# Fitting a nanobody to a DUF6950 protein, swap by swap

An arginine on one helix of this target, a DUF6950 family protein from Pasteurellaceae, draws a crowd. The starting nanobody meets its positive charge with acidic side chains and lays hydrophobic ones against it. Every structure here is a model, and every effect on binding is a computed estimate that no experiment has checked.

Target sequence: MRYLDWEKRLVDVIERHQNQPFLLGTLDCCQFARNCLVALSIENIPEIPNYNSLRDALSVLRELGGISGVAQYLTGKQSVSVLKAKRGDLLMIKSDDPVFNYQALAICVGNVALATGKNGPVPVNRDKWLKCWEI

Starting nanobody: EVQLVESGGGTVQPGGSLRLSCEVSGTIINKHLMGWDRQAPGKQRELVATITPSGITDYADSVKGRFAISRDKDKNTVYLEMNNLKPEDTAVYYCDVERGGLGGVYAEISWGQGTQVTVSS

Computed backbone of the complex, before any changes:
């Protein structure tokens, strides 16, 4: 269930991440996705467990069940077809890093999704979308 | 079989610099998380630096700003440039590769034999 003004809240959190340094790759995508969910949803969104290094972070993600597991952990939901994706929904997308099983999280903003890039959120086209969690 | 061979260790004075090299065979470094660990006498092994296939680096707080991890994909070699060395950096340094990533059920880490770095006057 979303805040009444969730669209404004989502725009605001995306803007706060503009020009932010990208430090830990796909993990920054997971934290960015969580921040978006916290902004738009009235539900309690669990914290991603703490980690002190990239190796520790990979262990945490593995324990959560990979990128799909993180999405289920954050949403408490099972995935649906990407054809059902609406603005504000959580997406799993293709990425280029084999260490993260070529997967990352993103937020649907309409015709594209936003994931973290080197200097803030970047657009990801629909042909890269793999799974969706309705928010 | 994956093999990692470290070299470049030695004895230096405080404030000095060293460059460690790790030649890797049996796998391609561009597919895995590569790293350097170190172990001082009587202490547990600690992670020093890592680099992903996409070039993302991460460092222990104790070495950040002084150490730089890099790689040469053509030589299948990982480097650790160590600057402004301190006595606390004295340890055996091990190169490592973590295979499996998030795509595997388990992470499998392989280490080399290590190279000694000693910082003393």
């Amino acid at each position: 269930m979303r805040y009444l003004d969730w669209e404004k809240r989502l725009v605001d959190v995306i803007e706060r991440h503009q020009n932010q340094p990208f430090l830990l790759g796909t993990l920054d995508c997971c934290q960015f996705a969580r921040n978006c969910l916290v902004a738009l949803s009235i539900e309690n969104i669990p914290e991603i467990p703490n980690y002190n290094s990239l190796r520790d972070a990979l262990s945490v993600l593995r324990e959560l069940g990979g990128i799909s597991g993180v999405a289920q952990y954050l949403t408490g939901k099972q995935s649906v077809s990407v054809l059902k994706a609406k603005r504000g929904d959580l997406l799993m997308i293709k990425s280029d890093d084999p260490v993260f099983n070529y997967q990352a999280l993103a937020i649907c903003v309409g015709n594209v999704a936003l994931a973290t890039g080197k200097n803030g959120p970047v657009p990801v086209n629909r042909d890269k979308w793999l799974k969706c969690w309705e928010i | 079989e994956v093999q990692l061979v470290e070299s470049g260790g030695g004895t230096v004075q405080p404030g000095g610099s060293l460059r460690l090299s790790c030649e890797v065979s049996g796998t391609i470094i561009n597919k895995h998380l590569m790293g350097w660990d170190r172990q001082a006498p009587g202490k547990q092994r600690e992670l020093v630096a890592t680099i992903t296939p996409s070039g993302i680096t991460d460092y222990a707080d104790s070495v950040k700003g002084r150490f730089a991890i890099s790689r040469d994909k053509d030589k299948n070699t990982v480097y650790l440039e160590m600057n402004n060395l301190k006595p606390e950096d004295t340890a055996v340094y091990y190169c490592d590769v973590e295979r499996g990533g998030l795509g595997g059920v388990y992470a499998e880490i392989s280490w080399g034999q290590g190279t000694q770095v000693t910082v003393s006057s």

Numbering runs sequentially along each chain, without an antibody scheme. The arginine is target R55, which forms salt bridges with nanobody D37, D96 and E98. Nearby, the nanobody's CDR2 loop lies against target D97, P98 and V99, while CDR3 reaches a largely hydrophobic patch around target L61, I67 and F100. Each round edits the running best and is compared with it.

## Round 1: S54K

Putting lysine at CDR2 position 54 is predicted to diminish binding sharply. The serine hydrogen-bonds to target D97, whereas the variant cannot be placed reliably on the target. Lysine's charge should suit an aspartate, so its length may be the problem. Serine stays.

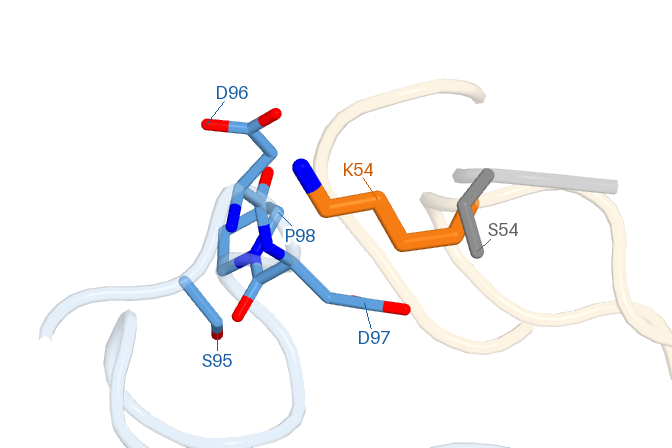
S54K overlaid on the earlier pose near target D96 and D97, with the old side chain gray, the new one orange and target residues blue. Each close-up shows one of several predicted models, with close polar atoms joined by dashes; the text counts only contacts that most of the models share.

## Round 2: L102G

The CDR3 swap L102G ranks far lower. Leucine nestles against target L58, L61, R62, I67 and F100, and its backbone bonds to that of target V99. With glycine, the binding mode becomes uncertain, probably because the patch is left uncovered and the loop is floppier. The swap is dropped.

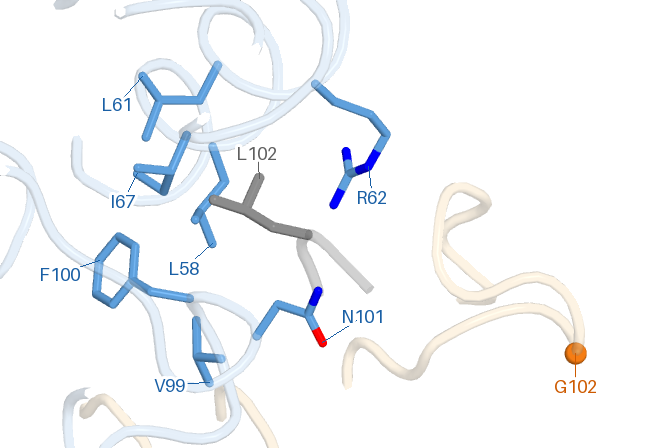
L102G overlaid on the earlier pose, among target L58, L61, R62, I67 and F100.

## Round 3: T52N

In CDR2, T52N is predicted to be very harmful. Threonine only grazes target L54 and D97, yet asparagine leaves no dependable model of the complex. Such light contacts do not explain so large a loss, though threonine may help shape the loop. The starting design remains the running best.

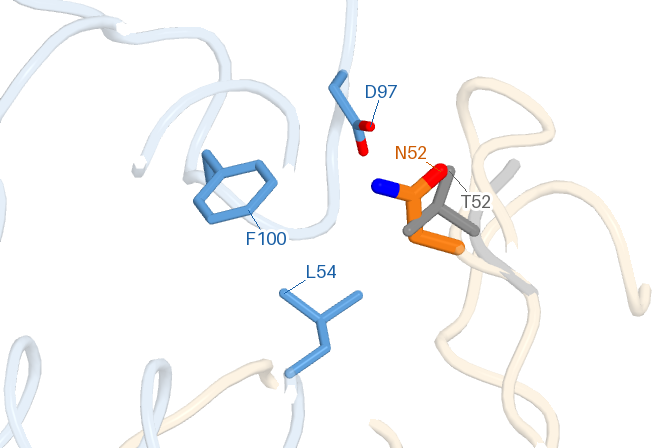
T52N overlaid on the earlier pose, beside target L54, D97 and F100.

## Round 4: G104D

Aspartate at CDR3 position 104 is predicted to boost binding, and G104D is carried forward. Old and new residues both just brush target R62, with no salt bridge. The gains appear elsewhere, as backbone hydrogen bonds from nanobody S54 to target D97 and from nanobody G100 to target R62. Replacing a flexible glycine may steady the loop, and negative charge may suit the nearby arginine.

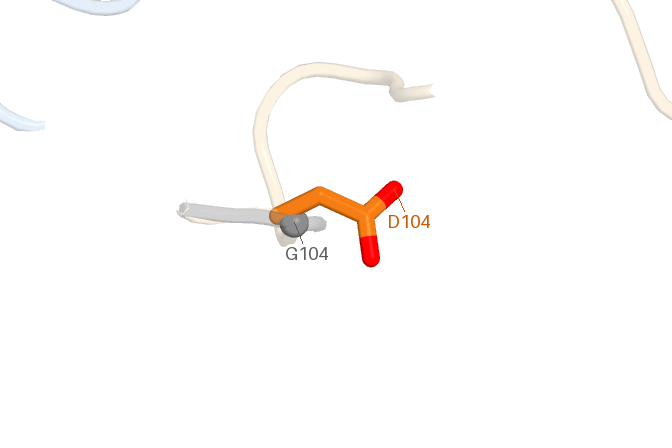
G104D, with no target residue close enough to be drawn.

## Round 5: L33I

With L33I in CDR1, the design ranks far lower and is set aside. Leucine rests against target L54 and R55, while the isoleucine variant finds no convincing placement. The two side chains are the same size, but isoleucine branches closer to the backbone, which suggests that shape matters against this helix.

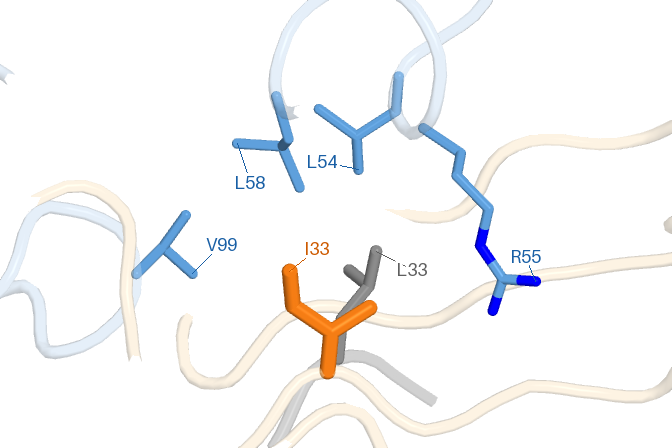
L33I beside target L54, R55, L58 and V99.

## Round 6: T57I, L102Y and V105F

Combining T57I in CDR2 with L102Y and V105F in CDR3 is predicted to diminish binding. Positions 57 and 105 lose their faint contacts with target L23 and R62, respectively. Tyrosine 102 covers much of leucine's patch and hydrogen-bonds to target Q103 and the F100 backbone, but gives up target L58 and the backbone bond to V99.

Nanobody I56 also gains packing against target F22 and F100, so new contacts are no guarantee of a higher rank. No single swap can be blamed, and none is kept.

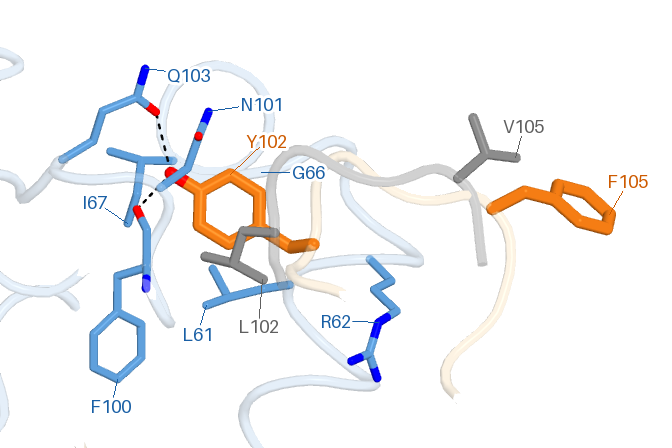
L102Y and V105F, with target residues including L61, R62, F100 and Q103.

## Round 7: S54A

Trimming CDR2's S54 to alanine is predicted to be very harmful. In the running best, serine packs against target D97 and hydrogen-bonds to it through both backbone and side chain. Alanine lacks only the hydroxyl, yet the complex no longer models reliably, pointing to that group as an anchor. Serine is retained.

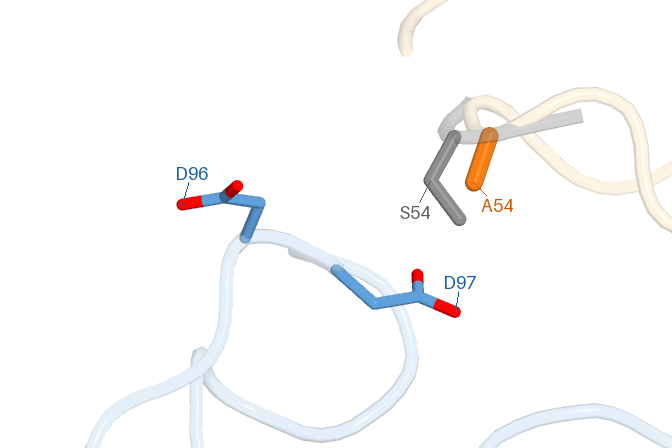
S54A next to target D96 and D97.

## Round 8: G103N

G103N, in CDR3, ranks higher and joins the running best. Like the glycine, asparagine only skims target N101. Around it, nanobody T52 gains packing against target L54, while nanobody L102 picks up target G66 but loses L58, R62 and its backbone bond to V99. This mixed exchange does not clearly explain the gain, which may reflect a change in the loop's preferred shape.

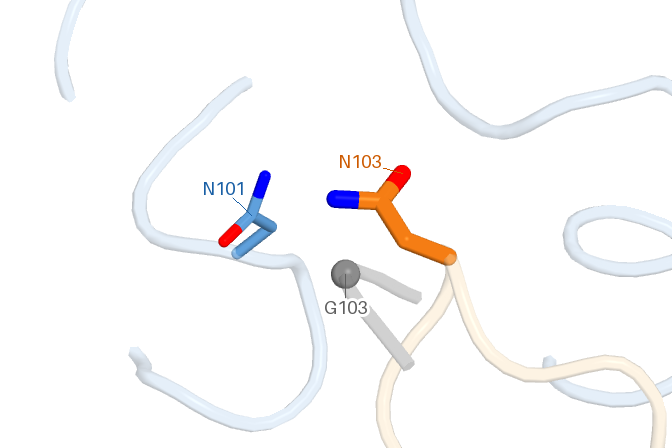
G103N beside target N101.

## Round 9: Y106E

Swapping CDR3's Y106 for glutamate is predicted to be harmless, ranking about the same. Both side chains make only glancing contact with target R62, so an acid near an arginine is not automatically useful. The running best keeps its tyrosine.

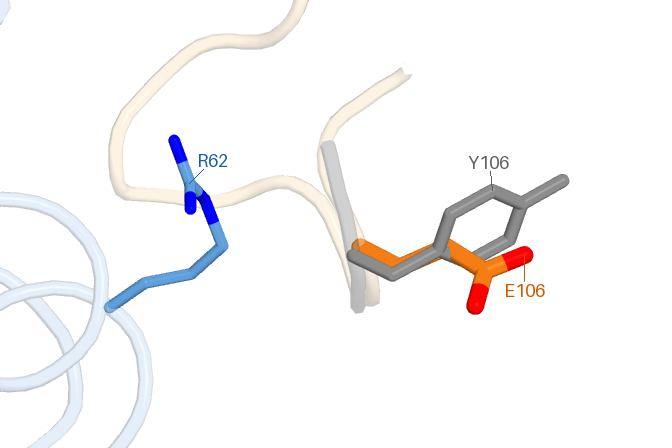
Y106E near target R62.

## Round 10: S54F

Phenylalanine at CDR2 position 54 ranks far lower and is discarded. Serine's hydrogen bonds to target D97 give way to a complex with no trustworthy arrangement. A bulky ring with no hydroxyl is probably a poor partner for this acidic loop.

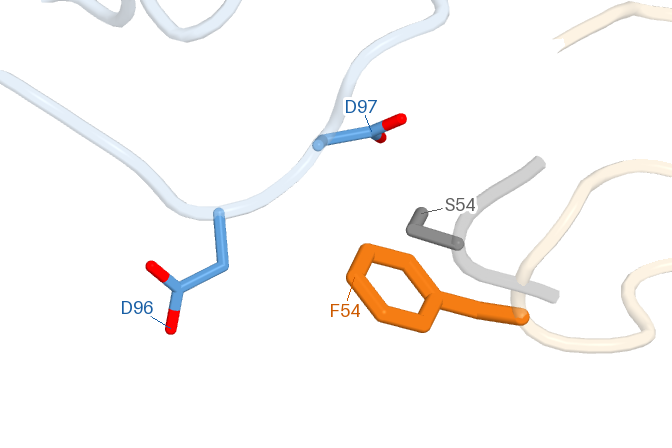
S54F alongside target D96 and D97.

## Round 11: T52S

The CDR2 swap T52S is predicted to diminish binding greatly. By now, threonine packs against target L54 and V99 and hydrogen-bonds to D97. Serine keeps the bond but loses the packing, implicating threonine's methyl group. Asparagine, which also fared badly, lacks that methyl too. Threonine stays.

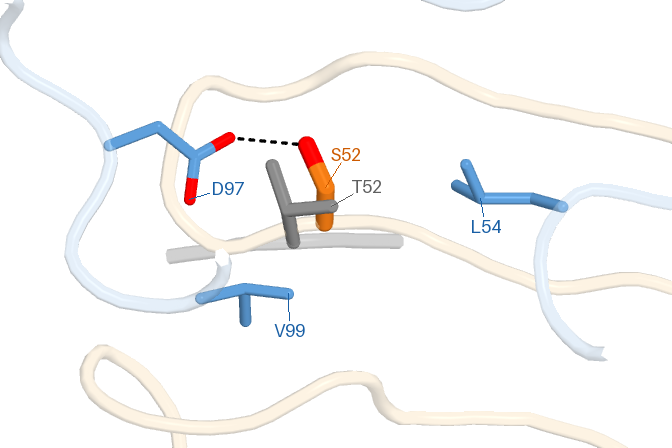
T52S with target L54, D97 and V99.

## Round 12: H32W, L102I and Y106E

Together, H32W in CDR1 and L102I and Y106E in CDR3 are predicted to be helpful, and all three are carried forward. Isoleucine 102 keeps leucine's contacts with target L61, G66, I67 and F100 and restores the backbone bond to V99. Next door, nanobody N103 now packs against target N101.

Positions 32 and 106 still only graze target V99 and R62, respectively. A better seated CDR3 is a plausible explanation, especially as Y106E alone changed little, but the credit cannot be assigned to one swap.

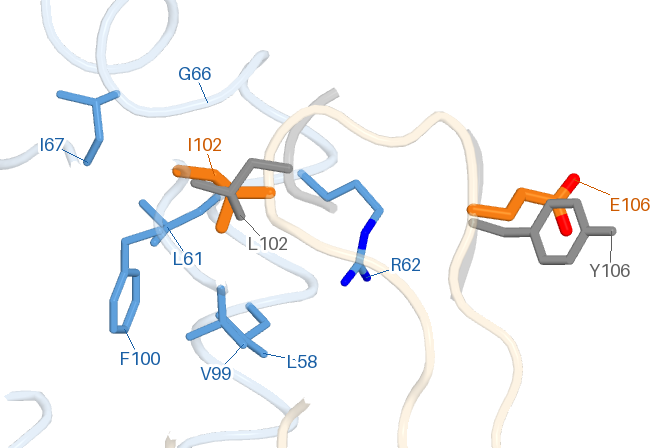
L102I and Y106E, with target residues including L61, R62, I67, V99 and F100.

## Round 13: I56H

Histidine in place of CDR2's I56 ranks lower and is not adopted. Isoleucine lightly touches target F22, L54, D97 and F100. Histidine instead packs against target G25 and hydrogen-bonds to the backbones of L23 and G25. Those bonds may not repay the cost of taking a polar ring out of water in mostly hydrophobic surroundings.

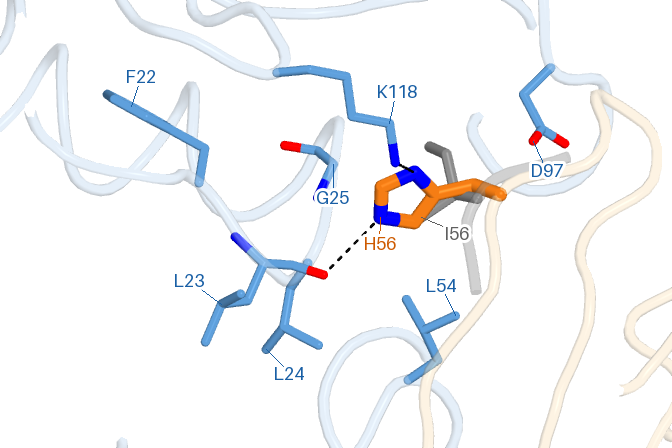
I56H among target F22, L23, L24, G25 and L54.

## Round 14: S54N, D104G and A107L

Making S54N in CDR2 along with D104G and A107L in CDR3 is predicted to be very harmful. Beforehand, serine packs against target D96 and D97 and bonds to the latter, while positions 104 and 107 hardly reach target R62. Afterward, the nanobody's placement is uncertain. The other swaps at position 54 make S54N a suspect, though this round does not isolate it. All three are dropped.

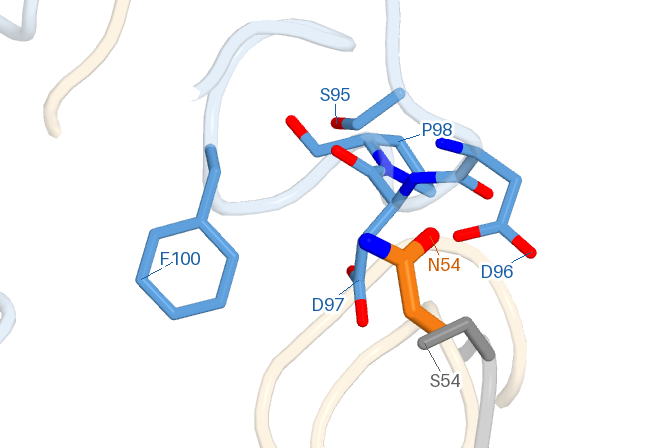
S54N overlaid on the earlier pose, near target S95, D96, D97 and P98.

## Round 15: D104G

On its own, D104G is predicted to diminish binding, so aspartate stays in CDR3. Its marginal contact with target R62 disappears, as does the backbone bond between nanobody I102 and target V99. As in round 4, aspartate seems to support its neighbors' contacts. The loss is milder than in round 14, suggesting that the other swaps there added harm.

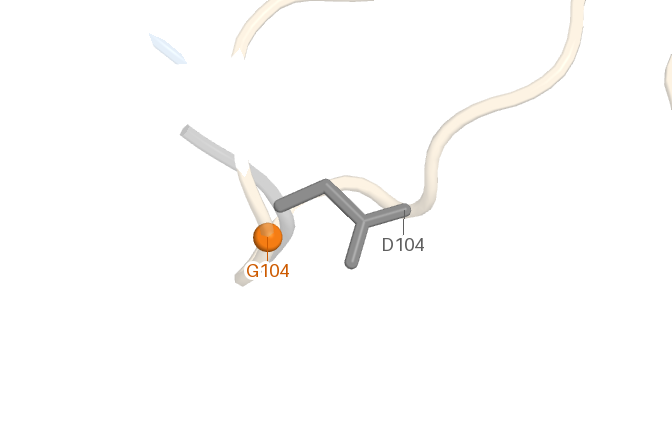
D104G, with no target residue near enough to appear.

## Round 16: L33F

The design with L33F in CDR1 ranks far lower. Leucine fits against target L54, R55 and L58, whereas phenylalanine yields no credible docking. With isoleucine also disfavored, hydrophobicity alone appears insufficient here, and leucine is kept.

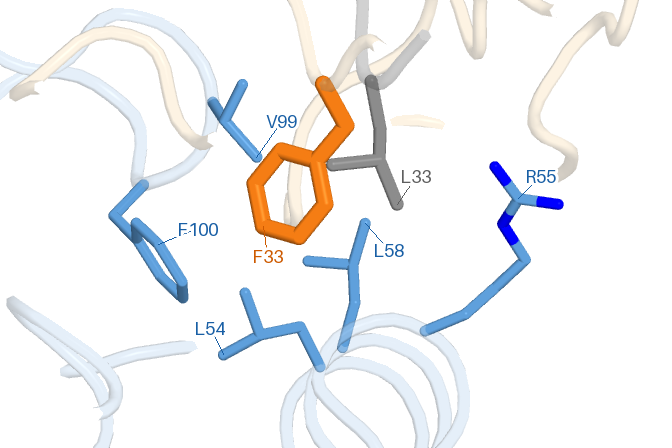
L33F beside target L54, R55, L58, V99 and F100.

## Round 17: P53A

Replacing CDR2's P53 with alanine is predicted to be harmful. Proline lies against target P98 and V99, and alanine reaches only P98. In CDR3, I102 also loses its backbone bond to target V99, and N103 its packing against target N101. Proline may help both nanobody loops stay aligned with the same target loop, and it is retained.

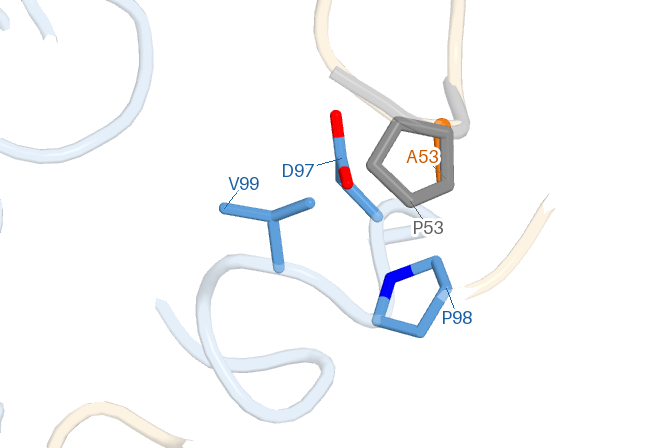
P53A next to target D97, P98 and V99.

## The resulting design

The overall best comes from round 12. It carries H32W, L102I, G103N, G104D and Y106E, ranks far higher than the start, and has a confidently modeled interface.

Final nanobody: EVQLVESGGGTVQPGGSLRLSCEVSGTIINKWLMGWDRQAPGKQRELVATITPSGITDYADSVKGRFAISRDKDKNTVYLEMNNLKPEDTAVYYCDVERGGINDVEAEISWGQGTQVTVSS

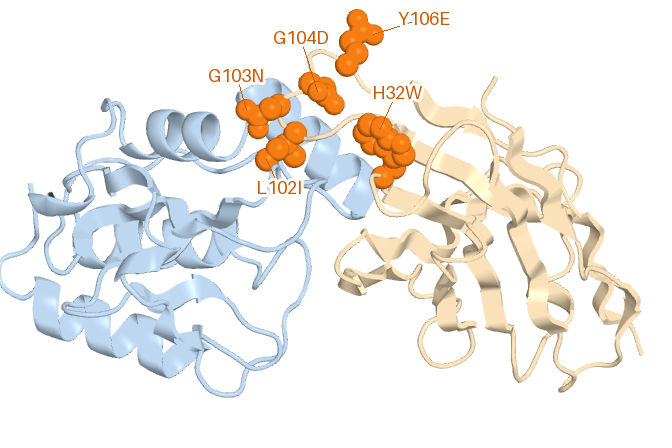
The whole final complex, with the target pale blue, the nanobody pale orange and side chains that differ from the start as orange spheres.

## What this target wants

The models place acidic nanobody residues D37, D96 and E98 around target R55, with nanobody L47 and I109 packed alongside, although none of these was varied. Target R62 pairs with nanobody E98 and the backbones of G100 and G101. Against the same helix, the predictions favor leucine at nanobody position 33 over isoleucine or phenylalanine.

In CDR2, they favor a precise fit to the target's D97 loop: threonine at 52 for its hydroxyl and methyl, proline at 53 for packing, and serine at 54 as a small hydrogen-bond donor. Position 56 does better with isoleucine than histidine.

In CDR3, they favor a branched hydrophobic residue at 102 against target L61, I67 and F100, followed by asparagine and aspartate at 103 and 104. The changes predicted to be worth avoiding are glycine at those three positions and even conservative swaps at nanobody L33, T52 and S54.